# Designing a nanobody against UDP-glucose 6-dehydrogenase

The target is UDP-glucose 6-dehydrogenase from Clostridium scindens: MGGFVADAAIKQMVLAGKSPRNAKVVILGLTFKENCPDSRNSKVEDIIKRLGEYGIEPVIIDPWANERDAKLEYNIELKKLDDAHNADCIIVAVAHNEYRKMSMEDIDLLYKDDLTSNEKVLIDVKGIYKISEIQKFGYRYWRL

The starting nanobody, numbered sequentially along its chain, is: EVQLVESGGGLVQAGGSLRLSCVASGIDETSDLTAWYRQPPGNERDWVATIRIGKIRYADSVKGRFTVSRDNAKNTLYLQMNSLEPEDTATYYCWDISNFIWGQGTLVTVSS

A model of the two together, with the target as the first chain:
Amino acid sequence: MGGFVADAAIKQMVLAGKSPRNAKVVILGLTFKENCPDSRNSKVEDIIKRLGEYGIEPVIIDPWANERDAKLEYNIELKKLDDAHNADCIIVAVAHNEYRKMSMEDIDLLYKDDLTSNEKVLIDVKGIYKISEIQKFGYRYWRL
Amino acid sequence: EVQLVESGGGLVQAGGSLRLSCVASGIDETSDLTAWYRQPPGNERDWVATIRIGKIRYADSVKGRFTVSRDNAKNTLYLQMNSLEPEDTATYYCWDISNFIWGQGTLVTVSS
């Protein structure tokens, strides 16, 4: 069941005309819940594993998560937002306040420069962004 | 320790100009993704502008009046504000989005 989010991301990328195997996927969040450093029993692991079945290795960013714990628990190397450029798909997996405070214009600057609006996929698992703002950008949007 | 300090705020008459500065200290490398936000009195923090290498975005309410620039040698982000209106009154904050660090803010008051 934990792959449902990943499958939605894959579907949206196909609908955007992308080859998902070659797509750059950025996941915002790793911890178990928002505004908390505990990454044990993270549901994001299932997302990562399912993306891996499609040959996708996502970029994982979480300002709360401990880098050593992420490596030991999940064998992933946490990255910084500077490493999140050129995205095809962004998955907002944890509702950290840091992500809630980002405008859609901030998010837009994480995508590849040459994408049209309908080629940008946003998977807003927790639904933290306003739909009216997302509609102004014309993204391919999915939420739980 | 990384810190951001805004300066350049003050009282200005409508139609006037101000230049805000945001100086980063405690880091040797400038973040790629930085922004200006503002908080009008009694309101939530609103997005103003975001800059990343080669790209700048502005809120519709400030387009054509505000310009963001960066001096990497000084680790300083600038906001040039022209044709100021009373509704621009706010505390202005810089935000290093890449490191998730906010500055303390500088107050801009625009009088009629």

All structures and binding effects described here are computed predictions rather than measurements.

1. The variant with Arg57Met in CDR2 is predicted to bind better than the starting design: agree or disagree? Disagree; it fares far worse. Arg57 forms a salt bridge with target Asp108 and rests against target Leu109. Neutral methionine loses both and only grazes target Glu105, suggesting that this acidic patch favors a positive partner.

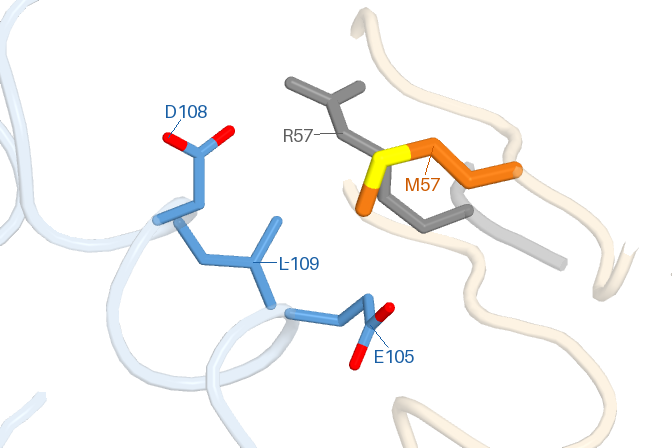
Arg57Met beside target Glu105, Asp108 and Leu109, with the old side chain gray, the new one orange and target residues blue. The close-ups each come from a single predicted structure, whose polar contacts are dashed; the text counts only contacts that most of the models share.

2. Does the variant with Ser98Thr in CDR3 hold the target more tightly? Seemingly not; its predicted grip loosens greatly. Threonine keeps serine's hydrogen bond to target Asp82 and also presses against that residue. The contacts do not explain the loss, though the extra methyl group may crowd the loop.

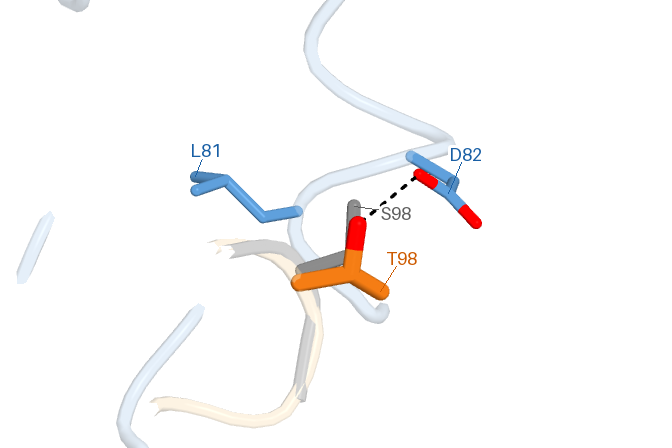
Ser98Thr near target Leu81 and Asp82.

3. Weaker or stronger: the binder with Asp32Pro in CDR1 and nearby Ala35Glu? Much weaker, by prediction, with no reliable bound structure. Asp32 makes a backbone hydrogen bond to target Asp82, and Ala35 just brushes target Asp106. Proline restricts the backbone and lacks an amide hydrogen, while glutamate could bring like charges together. Either mutation might be responsible.

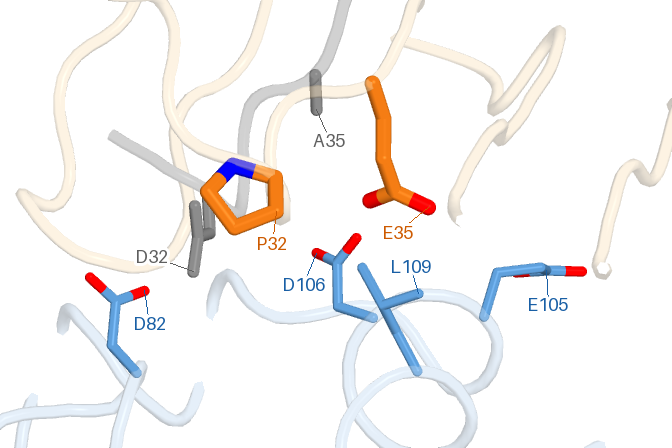
Asp32Pro and Ala35Glu with target Asp82, Glu105, Asp106 and Leu109.

4. Would the nanobody bind better or worse after Ser98Arg? Far worse, the prediction says. Serine's hydrogen-bond partner, target Asp82, might seem to welcome a positive charge, yet no dependable binding arrangement emerges. As with threonine, added bulk may be the difficulty.

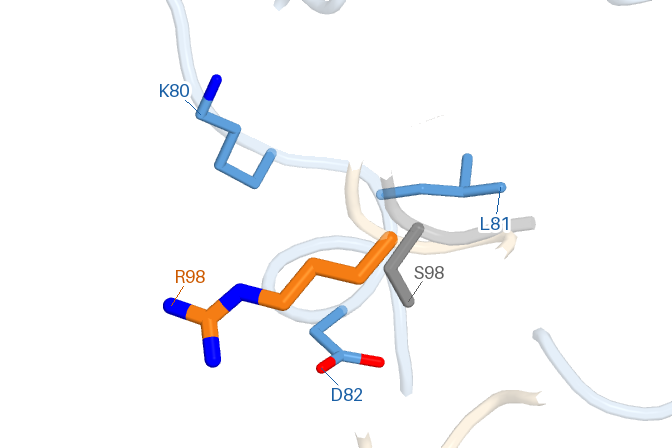
Ser98Arg near target Lys80, Leu81 and Asp82.

5. The Asp32Gly variant should outperform the best design so far: agree or disagree? Disagree; predicted binding is about equal, and the starting design stays. Glycine gives up the backbone hydrogen bond and close packing with target Asp82, but also removes a negative charge beside it. These effects may cancel.

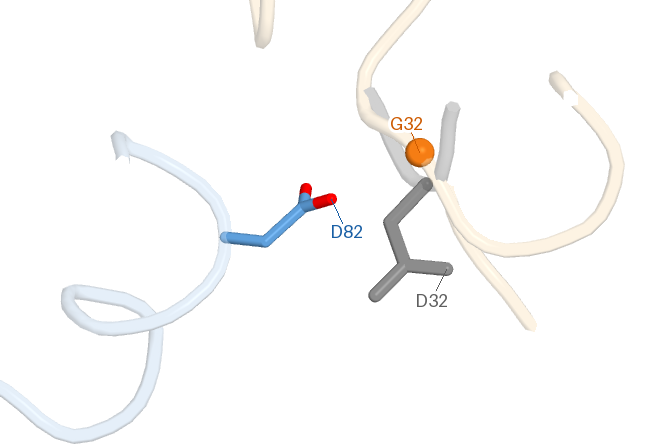
Asp32Gly beside target Asp82.

6. Does Trp95Gln in CDR3 tighten the nanobody's hold? Apparently not; the modelled hold is weaker. Tryptophan lies against target Lys101 and Met102, whereas glutamine makes no lasting contact, and binder Ile97 also loses touch with that methionine. A broad ring probably covers these long side chains better than a small polar amide.

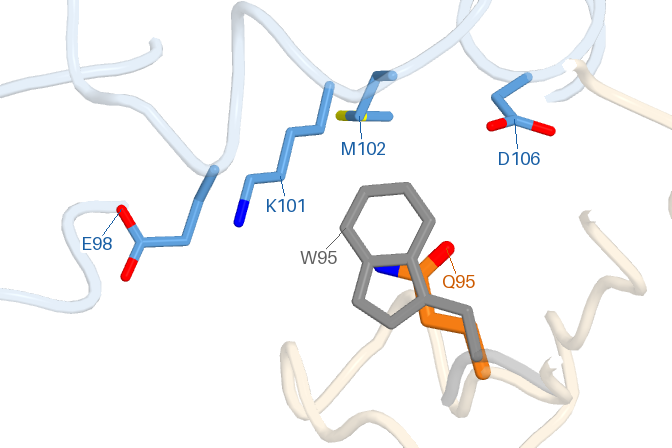
Trp95Gln with target Glu98, Lys101, Met102 and Asp106.

7. Weaker or stronger: the binder with Arg52Leu in CDR2? Weaker, as predicted. Arginine both packs against target Leu109 and hydrogen-bonds to its backbone; leucine keeps only the packing. Binder Leu33 and Trp102 also lose their contacts with target Leu109 and Lys101, respectively. A new hydrogen bond from binder Asn99 to target Lys80 evidently does not compensate.

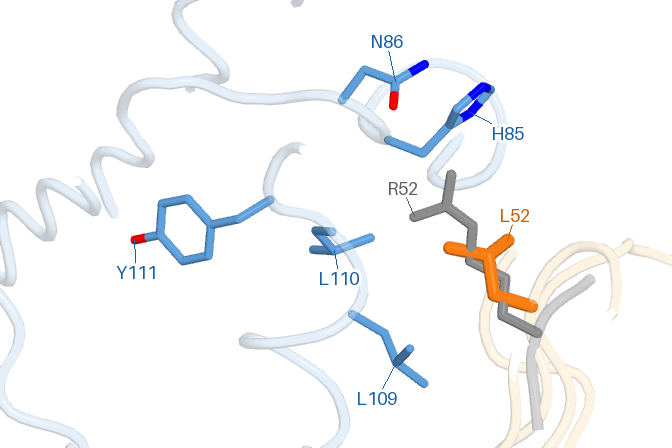
Arg52Leu with target His85, Asn86, Leu109, Leu110 and Tyr111.

8. Would binding be better or worse after Arg52Lys? Worse, according to the prediction. Lysine keeps the charge and the packing against target Leu109, but misses the backbone hydrogen bond. Binder Trp95 slips from target Met102, and binder Trp102 from target Lys101. Arginine's reach and hydrogen-bonding geometry seem to matter beyond its charge.

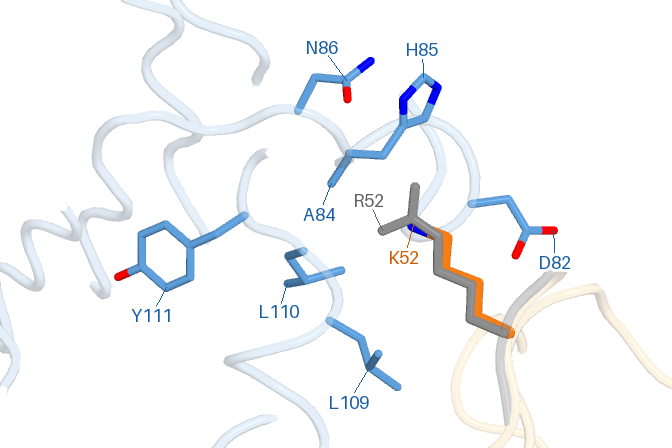
Arg52Lys with target Asp82, His85, Leu109 and their neighbors.

9. Ile97Phe with Ser98Asp, both in CDR3, should make a better binder: agree or disagree? Disagree; predicted binding is far worse, with no trustworthy complex. Ile97 fits against target Met102 and Asp106, where phenylalanine may be too large. Aspartate replaces the hydrogen-bond donor to target Asp82 with a potentially repulsive charge. Their effects cannot be separated.

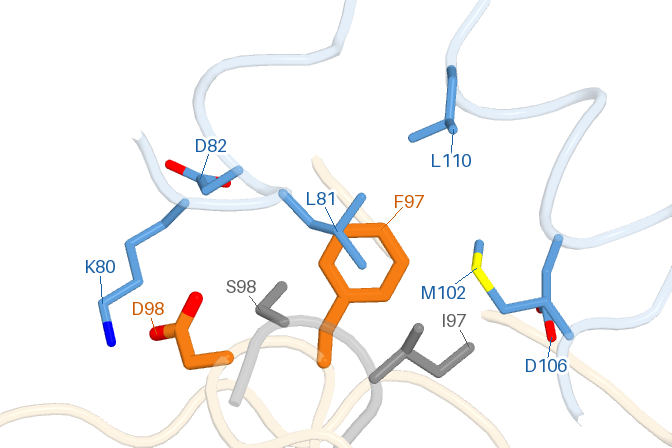
Ile97Phe and Ser98Asp near target Asp82, Met102 and Asp106.

10. Does the Arg52Thr variant cling more tightly? Seemingly not; its computed hold is much weaker, and its placement is uncertain. Short, branched threonine probably cannot reproduce arginine's backbone hydrogen bond to target Leu109, and may also lack the reach for the packing that leucine and lysine retain.

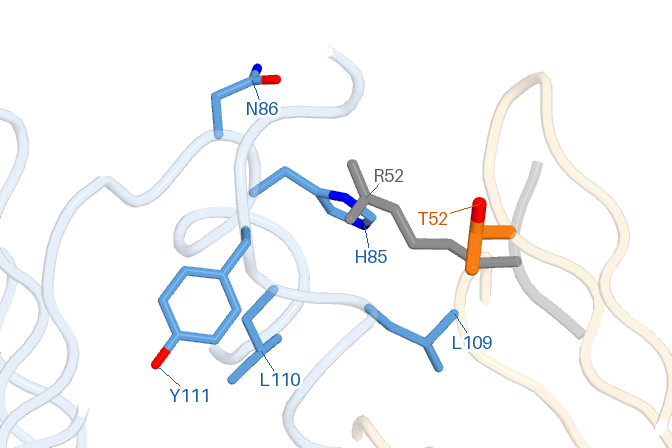
Arg52Thr with target His85, Asn86, Leu109, Leu110 and Tyr111.

11. Weaker or stronger: the binder with Phe100Ile in CDR3? Far weaker, by prediction, without a convincing bound structure. Phenylalanine nestles among target Pro63, Leu81, Glu98 and Tyr99. Isoleucine is also hydrophobic, so the large, flat shape of the ring is probably what suits this site.

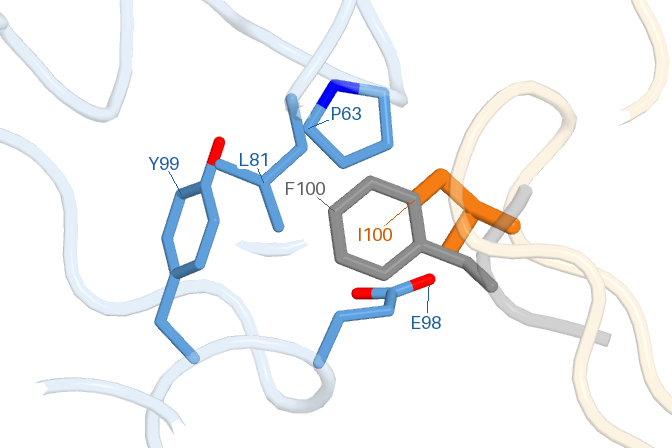
Phe100Ile among target Pro63, Leu81, Glu98 and Tyr99.

12. Would the nanobody bind better or worse after Lys55Arg and Arg57Lys in CDR2? Better, as modelled, making this the best design so far. Lys55 forms a salt bridge with target Asp113; arginine bridges to target Asp108 as well, despite approaching the positive target Lys120. Lys57 preserves the bridge to Asp108 and adds packing against target Glu105, and both positions still touch target Leu109. Elsewhere, binder Arg52 gains a hydrogen bond to the backbone of target Asp82, while binder Trp102 leaves target Lys101. The wider charge network may explain the gain, but neither mutation can be credited alone.

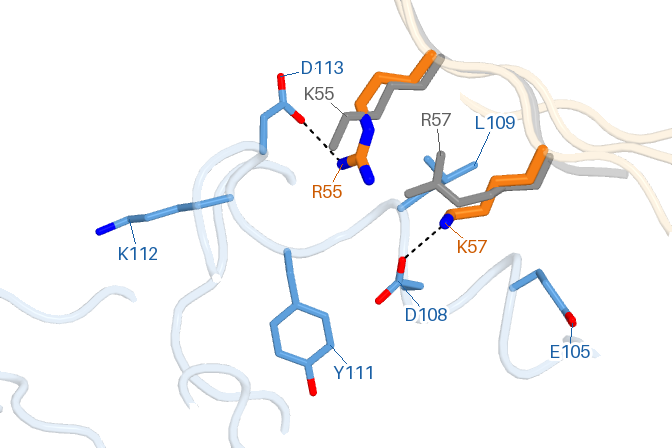
Lys55Arg and Arg57Lys with target Glu105, Asp108, Leu109 and Asp113.

13. Adding Ser98Gly should improve on the best design so far: agree or disagree? Agree; predicted binding improves, and the mutation is carried forward. Glycine surrenders the hydrogen bond to target Asp82 and only skims target Leu81. However, binder Phe100 now reaches target Ile61, and binder Trp102 returns to target Lys101. Binder Arg52 trades its bond to the Asp82 backbone for a salt bridge with target Asp113. Removing the side chain may let the loop settle more comfortably.

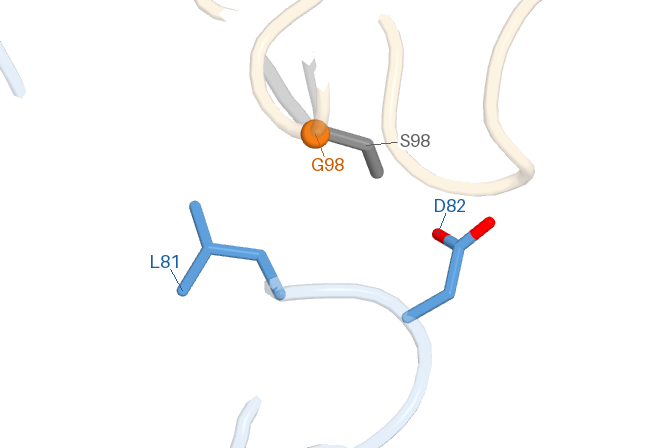
Ser98Gly near target Leu81 and Asp82.

14. Do Thr30Leu in CDR1 and Asn99Arg in CDR3 give a firmer hold? Seemingly yes; predicted binding improves, and both are kept. Neither position touches the target consistently, before or after. Binder Arg55's bridge to target Asp108 appears firmer, while binder Arg52 and Phe100 lose packing against target His85 and Ile61, respectively. These shifts do not clearly explain the gain or assign it to either mutation.

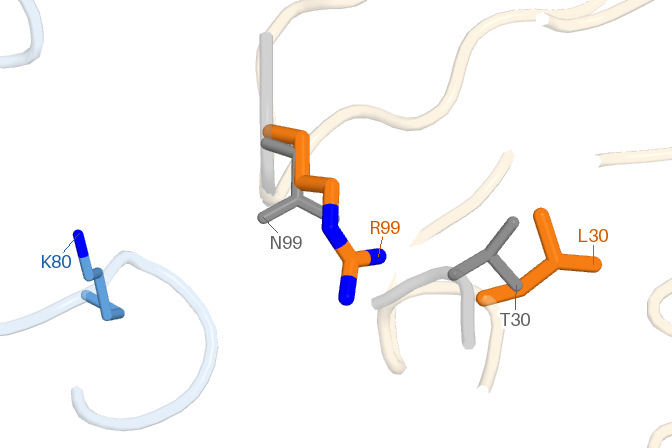
Thr30Leu and Asn99Arg, shown with target Lys80.

15. Weaker or stronger: the binder with Ser31Glu in CDR1 and Gly98Ser in CDR3? Much weaker, the prediction says. Serine at 98 restores the hydrogen bond to target Asp82. But where Ser31 only grazes that aspartate, glutamate presses a like charge against it, and binder Asp32 loses its backbone hydrogen bond and packing there. Repulsion and the loss of glycine may both contribute.

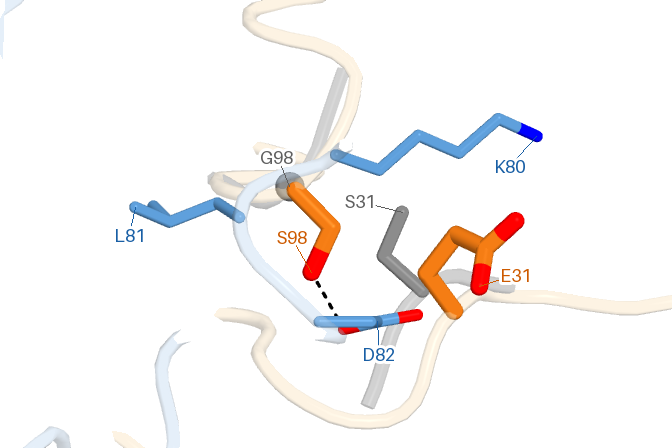
Ser31Glu and Gly98Ser near target Lys80, Leu81 and Asp82.

The best design overall is variant 14, carrying Thr30Leu, Lys55Arg, Arg57Lys, Ser98Gly and Asn99Arg. It is predicted to bind far better than the starting nanobody, and its interface is modelled with confidence.

Its sequence is: EVQLVESGGGLVQAGGSLRLSCVASGIDELSDLTAWYRQPPGNERDWVATIRIGRIKYADSVKGRFTVSRDNAKNTLYLQMNSLEPEDTATYYCWDIGRFIWGQGTLVTVSS

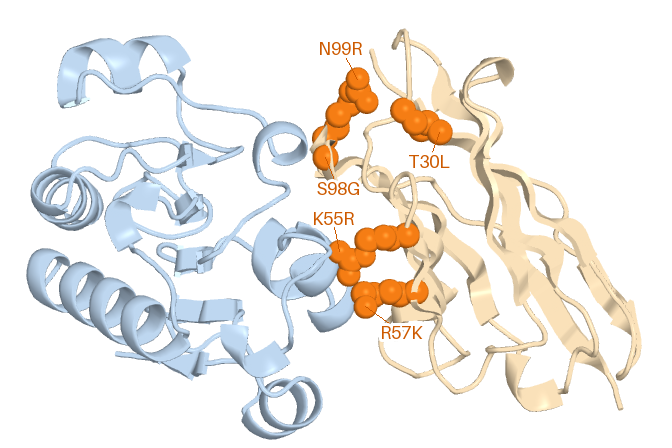
The final complex, with the target pale blue, the binder pale orange and side chains that differ from the start as orange spheres.

What does this largely helical site want from a binder? The predictions favor positive CDR2 side chains facing target Asp108 and Asp113: arginine at 52, which also bonds to the target Leu109 backbone, and Arg55 paired with Lys57. They also favor aromatic CDR3 anchors, with Phe100 among target Pro63, Leu81, Glu98 and Tyr99, and Trp95 against target Lys101 and Met102. Glycine is preferred at binder position 98, even at the cost of a hydrogen bond.

Supporting contacts come from binder Tyr37 and Thr50, which hydrogen-bond to target Asp106, and from the packing of binder Leu33, Trp47, Ile97 and Trp102; none of these is varied alone. Binder position 32 tolerates glycine, and Leu30 with Arg99 helps for unclear reasons.

The predictions argue against replacing binder Arg52, losing the charge at 57, shrinking the aromatic anchors or enlarging residue 98. Extra acidic side chains near target Asp82 or Asp106 also look unfavorable, although they appear only alongside other mutations.